Q: What chemical problem does this site pose for a binder?

A: The target, a protein-tyrosine-phosphatase from Allisonella, presents methionines, isoleucines and leucines on helices and loops, interspersed with charged residues. A binder has to cover the greasy surface while accommodating those charges.

Q: Here is the target: MKSILFVTYGDSFRPPMALYILGHLAKDEGIELAVDSAHVKDGVGEPVTEKAITTLARYGIEGGTEYCSQMEWNMYDIYDFIVYMDDAARWPLFKIIGGDPDDKVHCFSEFMGMKGTIINPELTRDYDLSFKIQKAACEKILELIRGTRNE

And the starting design, a 91-residue minibinder: DADIENFPVELEKDGYTAKVYLLRKEDLEEFMGQKIDTPGEYGLVAFIFDKNDNVIYFRGMPLPEEVRTLEDKKKAALAFAKKVIEEVKNQ

Structure prediction before any mutation:
Amino acid sequence: MKSILFVTYGDSFRPPMALYILGHLAKDEGIELAVDSAHVKDGVGEPVTEKAITTLARYGIEGGTEYCSQMEWNMYDIYDFIVYMDDAARWPLFKIIGGDPDDKVHCFSEFMGMKGTIINPELTRDYDLSFKIQKAACEKILELIRGTRNE
Amino acid sequence: DADIENFPVELEKDGYTAKVYLLRKEDLEEFMGQKIDTPGEYGLVAFIFDKNDNVIYFRGMPLPEEVRTLEDKKKAALAFAKKVIEEVKNQ
């Protein structure tokens, strides 16, 4: 069973969407996958936004109000993939884990073959766009996992 | 900013749809993951959709300081949309 950790600085809409989208897609295909999320900001993270939950529901995905874990140094060895979703998370993540000797750390957009991060849906006022971007990336992640599983 | 609220600018061309958003420069820097050392205060982000409504590409660019009015920002956005669609077609 493969495991993935989505990482942000501390926002409450991008990791929750990715978490539930990938979990939903994996369940639909009967793929066993552990999916978690964490924040690199010190302290208690923010709850999942109502807009993220509502958007997921429009696409038939039941989302929860689950809370992101605080990223800790020992989590590096737990997950097969560590995927950061925003630029603000990148440097603190590497500071916490001390490096990436096993080449586990990826930018979320990298799975779409692009540069940049996932745009904050507050800036676009378009949560459906955020969903579509994240779904496209999650489908690519799942394709990769299917490939390694079939080997 | 009232100009931001007049976005996205949309273009359908050659089987693709482009949606182009206006952002403040600092938000564009967050999107691109790098500092932008130009005098303008704004930038553009384009998202490209295929005919099945899948997002297949996105790209950002800073706006020159000379692009000041909403009308000129929208003209720049349409030009960017056309350019990015051509990039997608060539890949």
């Amino acid at each position: 069973m493969k495991s993935i950790l989505f990482v942000t600085y501390g926002d409450s809409f991008r990791p929750p969407m990715a978490l539930y989208i990938l979990g939903h897609l994996a369940k639909d295909e009967g793929i066993e996958l552990a999916v978690d999320s964490a924040h690199v900001k010190d302290g208690v993270g923010e709850p999942v936004t109502e807009k993220a939950i509502t958007t997921l529901a429009r696409y038939g995905i039941e989302g929860g109000t689950e809370y992101c874990s605080q990223m800790e140094w020992n989590m590096y060895d737990i997950y097969d993939f560590i995927v950061y979703m925003d630029d603000a998370a990148r440097w603190p993540l590497f500071k916490i884990i001390g490096g990436d000797p096993d080449d586990k750390v990826h930018c979320f957009s990298e799975f779409m073959g692009m540069k940049g991060t996932i745009i904050n849906p507050e800036l676009t006022r378009d949560y459906d766009l955020s969903f579509k971007i994240q779904k496209a990336a999650c489908e690519k992640i799942l394709e990769l996992i299917r490939g390694t599983r079939n080997e | 900013d009232a100009d931001i609220e007049n976005f996205p600018v949309e273009l359908e061309k050659d089987g693709y749809t482009a949606k182009v958003y206006l952002l403040r420069k600092e938000d564009l820097e967050e999107f691109m993951g790098q500092k932008i050392d130009t005098p303008g205060e704004y930038g553009l982000v384009a998202f490209i959709f295929d005919k099945n409504d899948n997002v297949i590409y996105f790209r950002g660019m800073p706006l020159p300081e000379e692009v000041r009015t909403l009308e000129d920002k929208k003209k720049a956005a349409l030009a960017f949309a056309k350019k990015v669609i051509e990039e997608v077609k060539n890949q």

How are changes to the binder judged?

A: Each is compared with the reference, the best design so far. All structures and effects on binding are computed, not measured.

Q: The first round is F49->S. On the binder's third strand, F49 rests against target L129. What is the predicted effect on binding?

A: Binding is predicted to suffer. Serine makes no lasting contact, and binder F31 loses a backbone hydrogen bond to target T117. A small polar group probably leaves the leucine poorly covered.

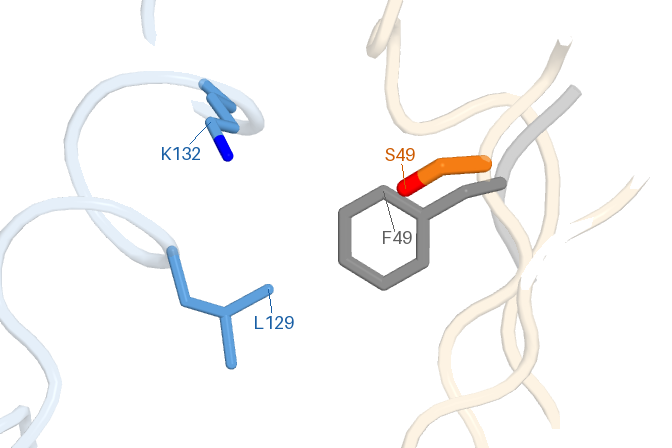
F49->S near target L129 and K132, with the old side chain gray, the new one orange and target residues blue. In every panel, a dashed line is a polar contact in that particular model; the text goes by what most predictions agree on, which may be fewer bonds.

Q: Next is F47->V + V55->M. F47, on that same strand, touches target I119, L129 and I133, while loop residue V55 touches target K132 and I133. Is the pair harmful or helpful?

A: Very harmful, by prediction. The binder has no reliable placement, so there are no new contacts to read. Valine may underfill the ring's space, or methionine may crowd its surroundings.

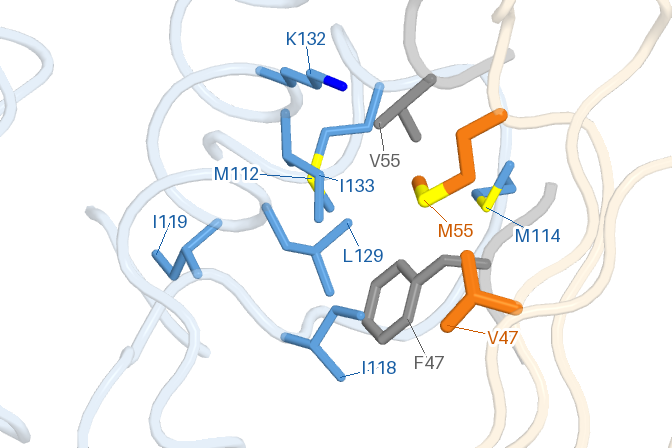
F47->V + V55->M amid target I119, L129, K132 and I133.

Q: Take E30->Y + F47->M. F47 meets those same hydrophobic residues. E30, in the binder's second helix, lies near the target's like-charged D86 and D87, and hydrogen bonds to D87's backbone and, through its own backbone, to T117. Is affinity likely gained or lost?

A: A large loss is predicted, again without a dependable bound arrangement. Both this pair and the last remove the F47 ring, which is suggestive but doesn't isolate it.

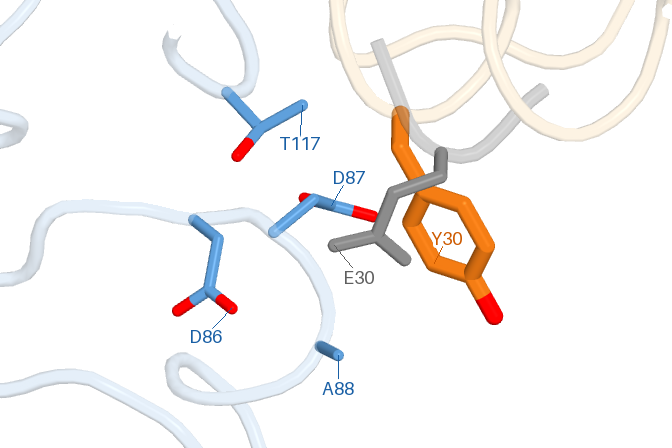
E30->Y beside target D86, D87, A88 and T117.

Q: Does E30->W alone, replacing that glutamate beside the target's aspartates, push affinity up or down?

A: Down, in the model. Tryptophan leans on target T117, without glutamate's hydrogen bonds. Binder K19 loses its salt bridge to target D126 and nears the like-charged K132, while binder Y57 leaves target M114. The bulk may shift the whole binder.

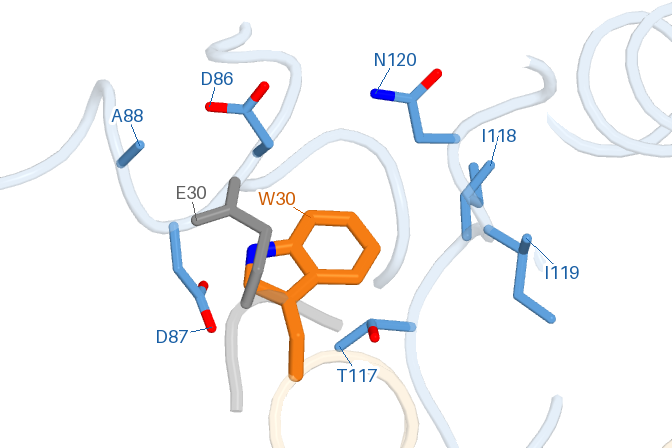
E30->W near target D86, D87, T117 and I119.

Q: Could E30->R + F47->I, changing the residues facing target D87 and the I119, L129 and I133 cluster, give a tighter hold?

A: No, the predicted hold is far looser, and the binder's position becomes uncertain. Arginine looks a natural partner for aspartates, but any benefit is hidden in a pair that also removes the ring.

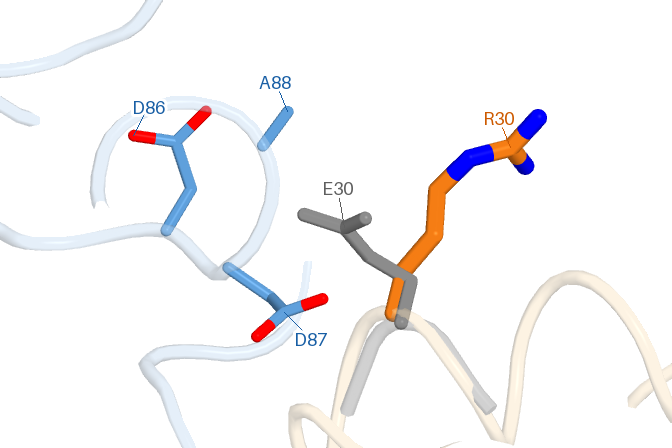
E30->R near target D86, D87 and A88, with the variant overlaid on the reference's pose.

Q: In the second helix, F31 touches target I119 and makes backbone hydrogen bonds with T117. What consequence does F31->Y have?

A: Predicted binding weakens. Tyrosine still meets I119, but the T117 bonds go, as do binder K19's bridge to target D126 and binder E30's bond to target D87. Accommodating the hydroxyl may displace the helix.

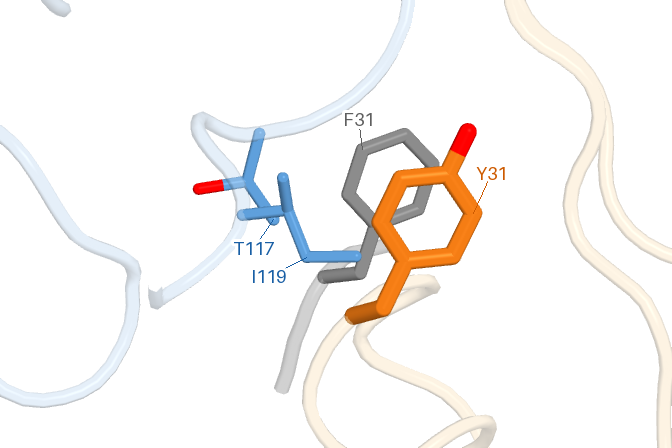
F31->Y beside target T117 and I119.

Q: How would you characterise F47->L alone, where the ring contacts target I119, L129 and I133?

A: Computed binding suffers greatly, and no trustworthy complex emerges. This change does isolate the position. Leucine is hydrophobic too, so the cluster probably needs the ring's breadth or flatness.

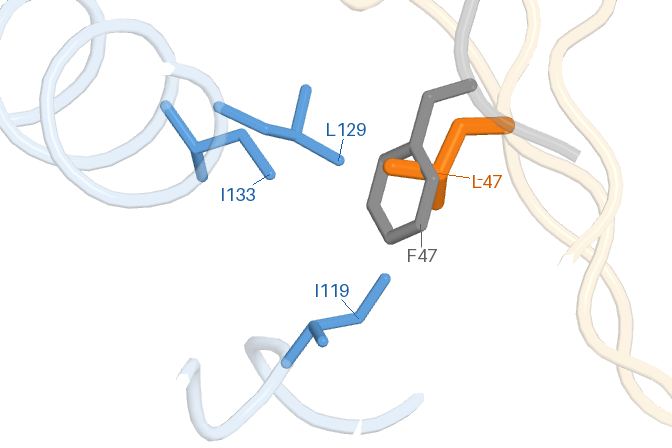
F47->L among target I119, L129 and I133.

Q: Binder loop residue Q34 has no persistent target contact. Is Q34->E harmful or helpful?

A: Helpful, the prediction says. Glutamate forms a salt bridge with target K115, apparently gaining a charge partner with little change in shape. This variant becomes the reference.

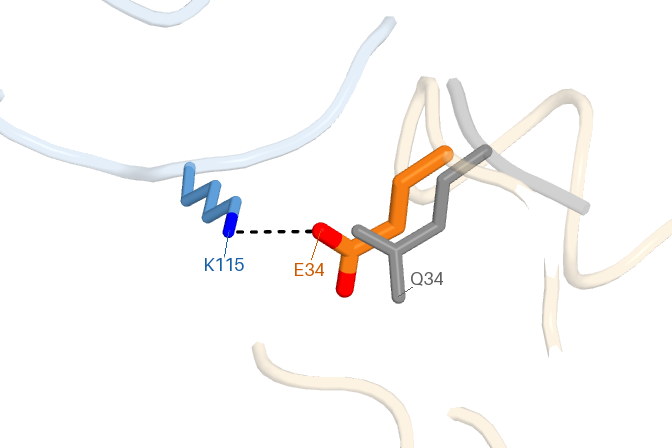
Q34->E near target K115.

Q: Consider E34->Y + D53->N. These loop residues form salt bridges with target K115 and K132, respectively. Should affinity rise or fall?

A: It is expected to fall sharply. Tyrosine finds no stable partner, and asparagine only grazes K132. Binder E5 also loses its bridge to target R125. Removing acids that face lysines is the likely cost, though their shares can't be separated.

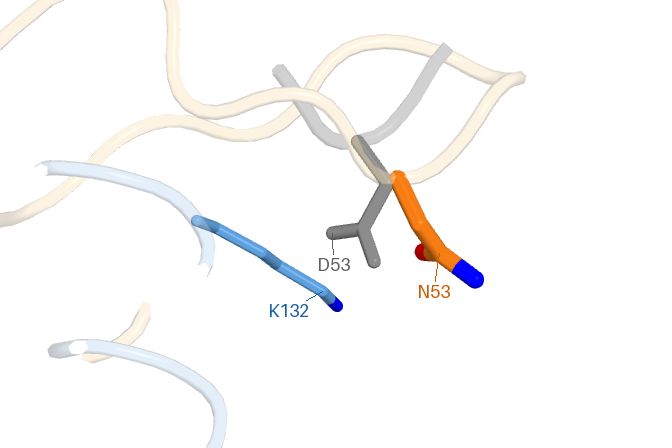
D53->N near target K132.

Q: Now E5->Y + V45->A. E5, in the first helix, lies against target R125 and pairs with its charge. V45, on the third strand, has no regular target contact. Does affinity go up or down?

A: Up, as modelled. Tyrosine rests against R125 without a salt bridge, and alanine just brushes target I119. Aromatic rings can suit arginine's flat charged group, and alanine may make room, but neither earns the credit alone. Both enter the reference.

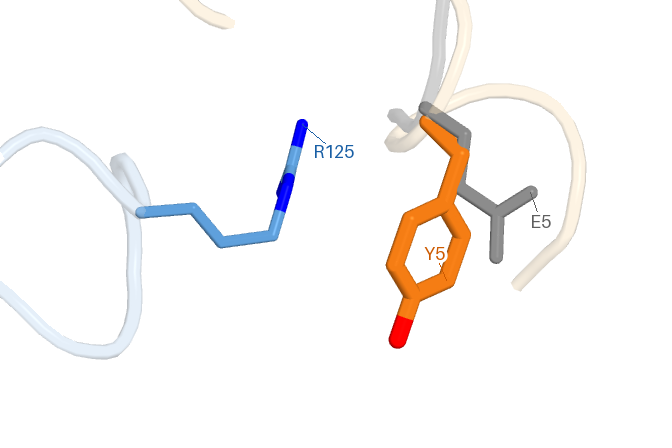
E5->Y beside target R125.

Q: Binder E30 now contacts target D86 and D87, and hydrogen bonds to the backbones of D87 and A88, as well as to T117. Could E30->S tighten the hold?

A: No, a looser hold is predicted. Serine keeps only the backbone bond to T117, and binder F31 loses its own. Glutamate's reach and hydrogen bonding seem to outweigh the nearby like charges.

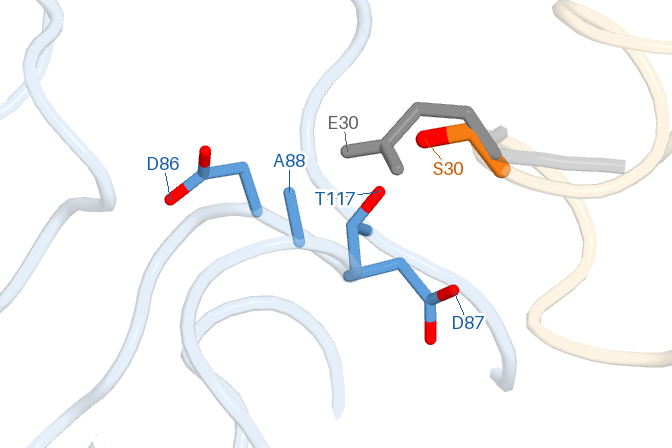
E30->S near target D86, D87, A88 and T117.

Q: What follows from E30->R + D53->S, replacing that same glutamate and the aspartate bridged to target K132?

A: Much weaker binding, by prediction. Arginine bonds backbone to backbone with target T117 but forms no bridge to the aspartates, and serine scarcely reaches K132. Binder F31 loses target T117 and I119. The lost charge pair and a displaced helix could both contribute.

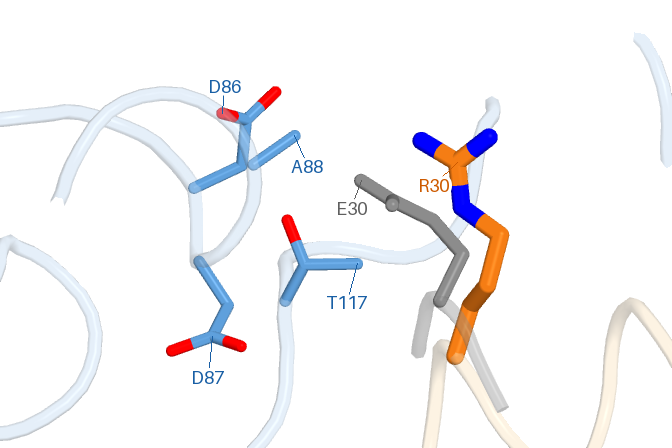
E30->R near target D86, D87, A88 and T117.

Q: On the fourth strand, F58 touches target S109, M112, M114 and I118. What is the effect of F58->M?

A: Binding is predicted to improve. Methionine keeps M112 and M114, while binder F31 gains M114 and binder E30 settles against target T117. Hydrogen bonds from binder Y21 to target D126 and from E30 to target D87 disappear. A flexible chain may let the second helix seat better. This becomes the reference.

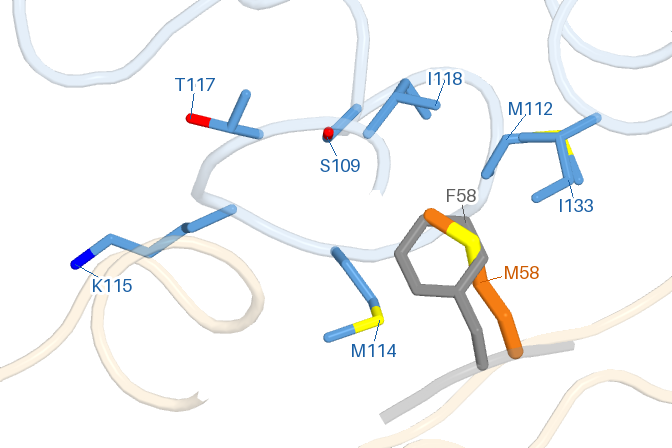
F58->M among target S109, M112, M114 and I118.

Q: M32, in the second helix, lies against target M114. Is M32->Y harmful or helpful?

A: The model finds it harmful. Tyrosine still touches M114, but binder E30 stops resting on target T117, binder F31 leaves target I119, and binder R59 loses a hydrogen bond to target G113's backbone. The rigid ring probably disturbs its neighbours' fit.

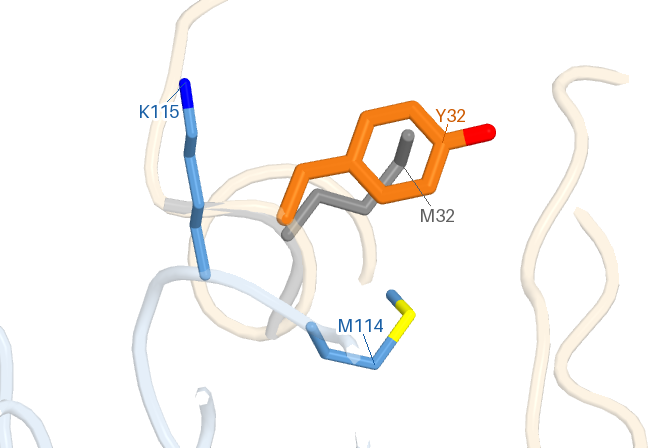
M32->Y beside target M114 and K115.

Q: Take Y21->W + F47->H. Y21, on the second strand, touches target T124 and L129, and F47 covers target I119, L129 and I133. Is affinity likely gained or lost?

A: Lost, according to the prediction. Both new rings keep those partners, but binder K19's bridge to target D126 breaks. Tryptophan's bulk or histidine's polarity could be responsible. Still, histidine preserves a defined complex where the nonaromatic replacements did not, hinting that flatness matters at 47.

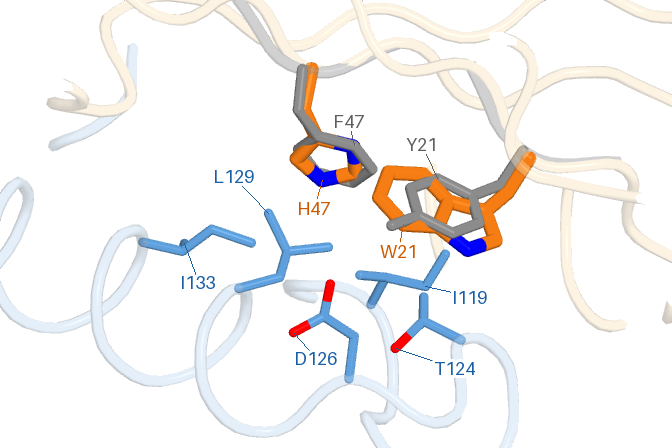
Y21->W + F47->H near target I119, T124, D126, L129 and I133.

Q: Which design is best overall?

A: The one carrying E5->Y + Q34->E + V45->A + F58->M. It is predicted to bind far better than the start, with a confidently modelled interface.

Its sequence is: DADIYNFPVELEKDGYTAKVYLLRKEDLEEFMGEKIDTPGEYGLAAFIFDKNDNVIYMRGMPLPEEVRTLEDKKKAALAFAKKVIEEVKNQ

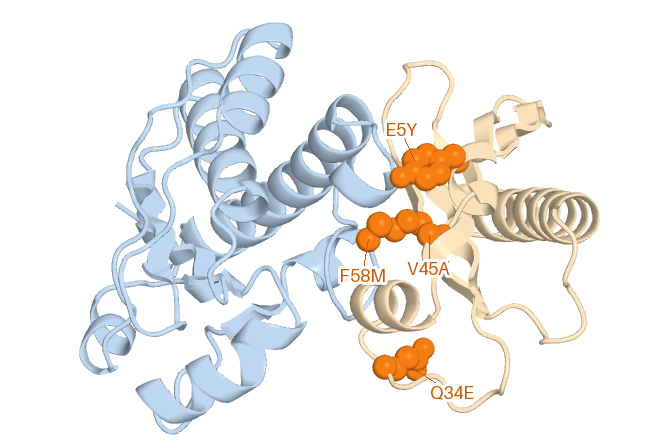
The final complex, with the target pale blue, the binder pale orange and side chains differing from the start as orange spheres.

Q: What does this target want from a binder?

A: The predictions favor a hydrophobic centre, with phenylalanine at binder position 47 over target I119, L129 and I133, and at 49 and 31 against L129 and I119. Binder Y21, L23 and V55 extend that cover, though none was changed alone. Beside target M114, flexible methionine is preferred to the rings tried at 32 and 58.

Around the edge, they favor keeping binder K19 opposite target D126, binder D53 opposite target K132, and glutamate at 30 beside target T117. Glutamate also suits 34, although its bridge to target K115 isn't evident in the final complex. Tyrosine at 5, against target R125, is supported only together with alanine at 45.

They disfavor nonaromatic residues at 47, serine at 49 or 30, added bulk at 30 to 32, and stripping away the acids that face the target's lysines.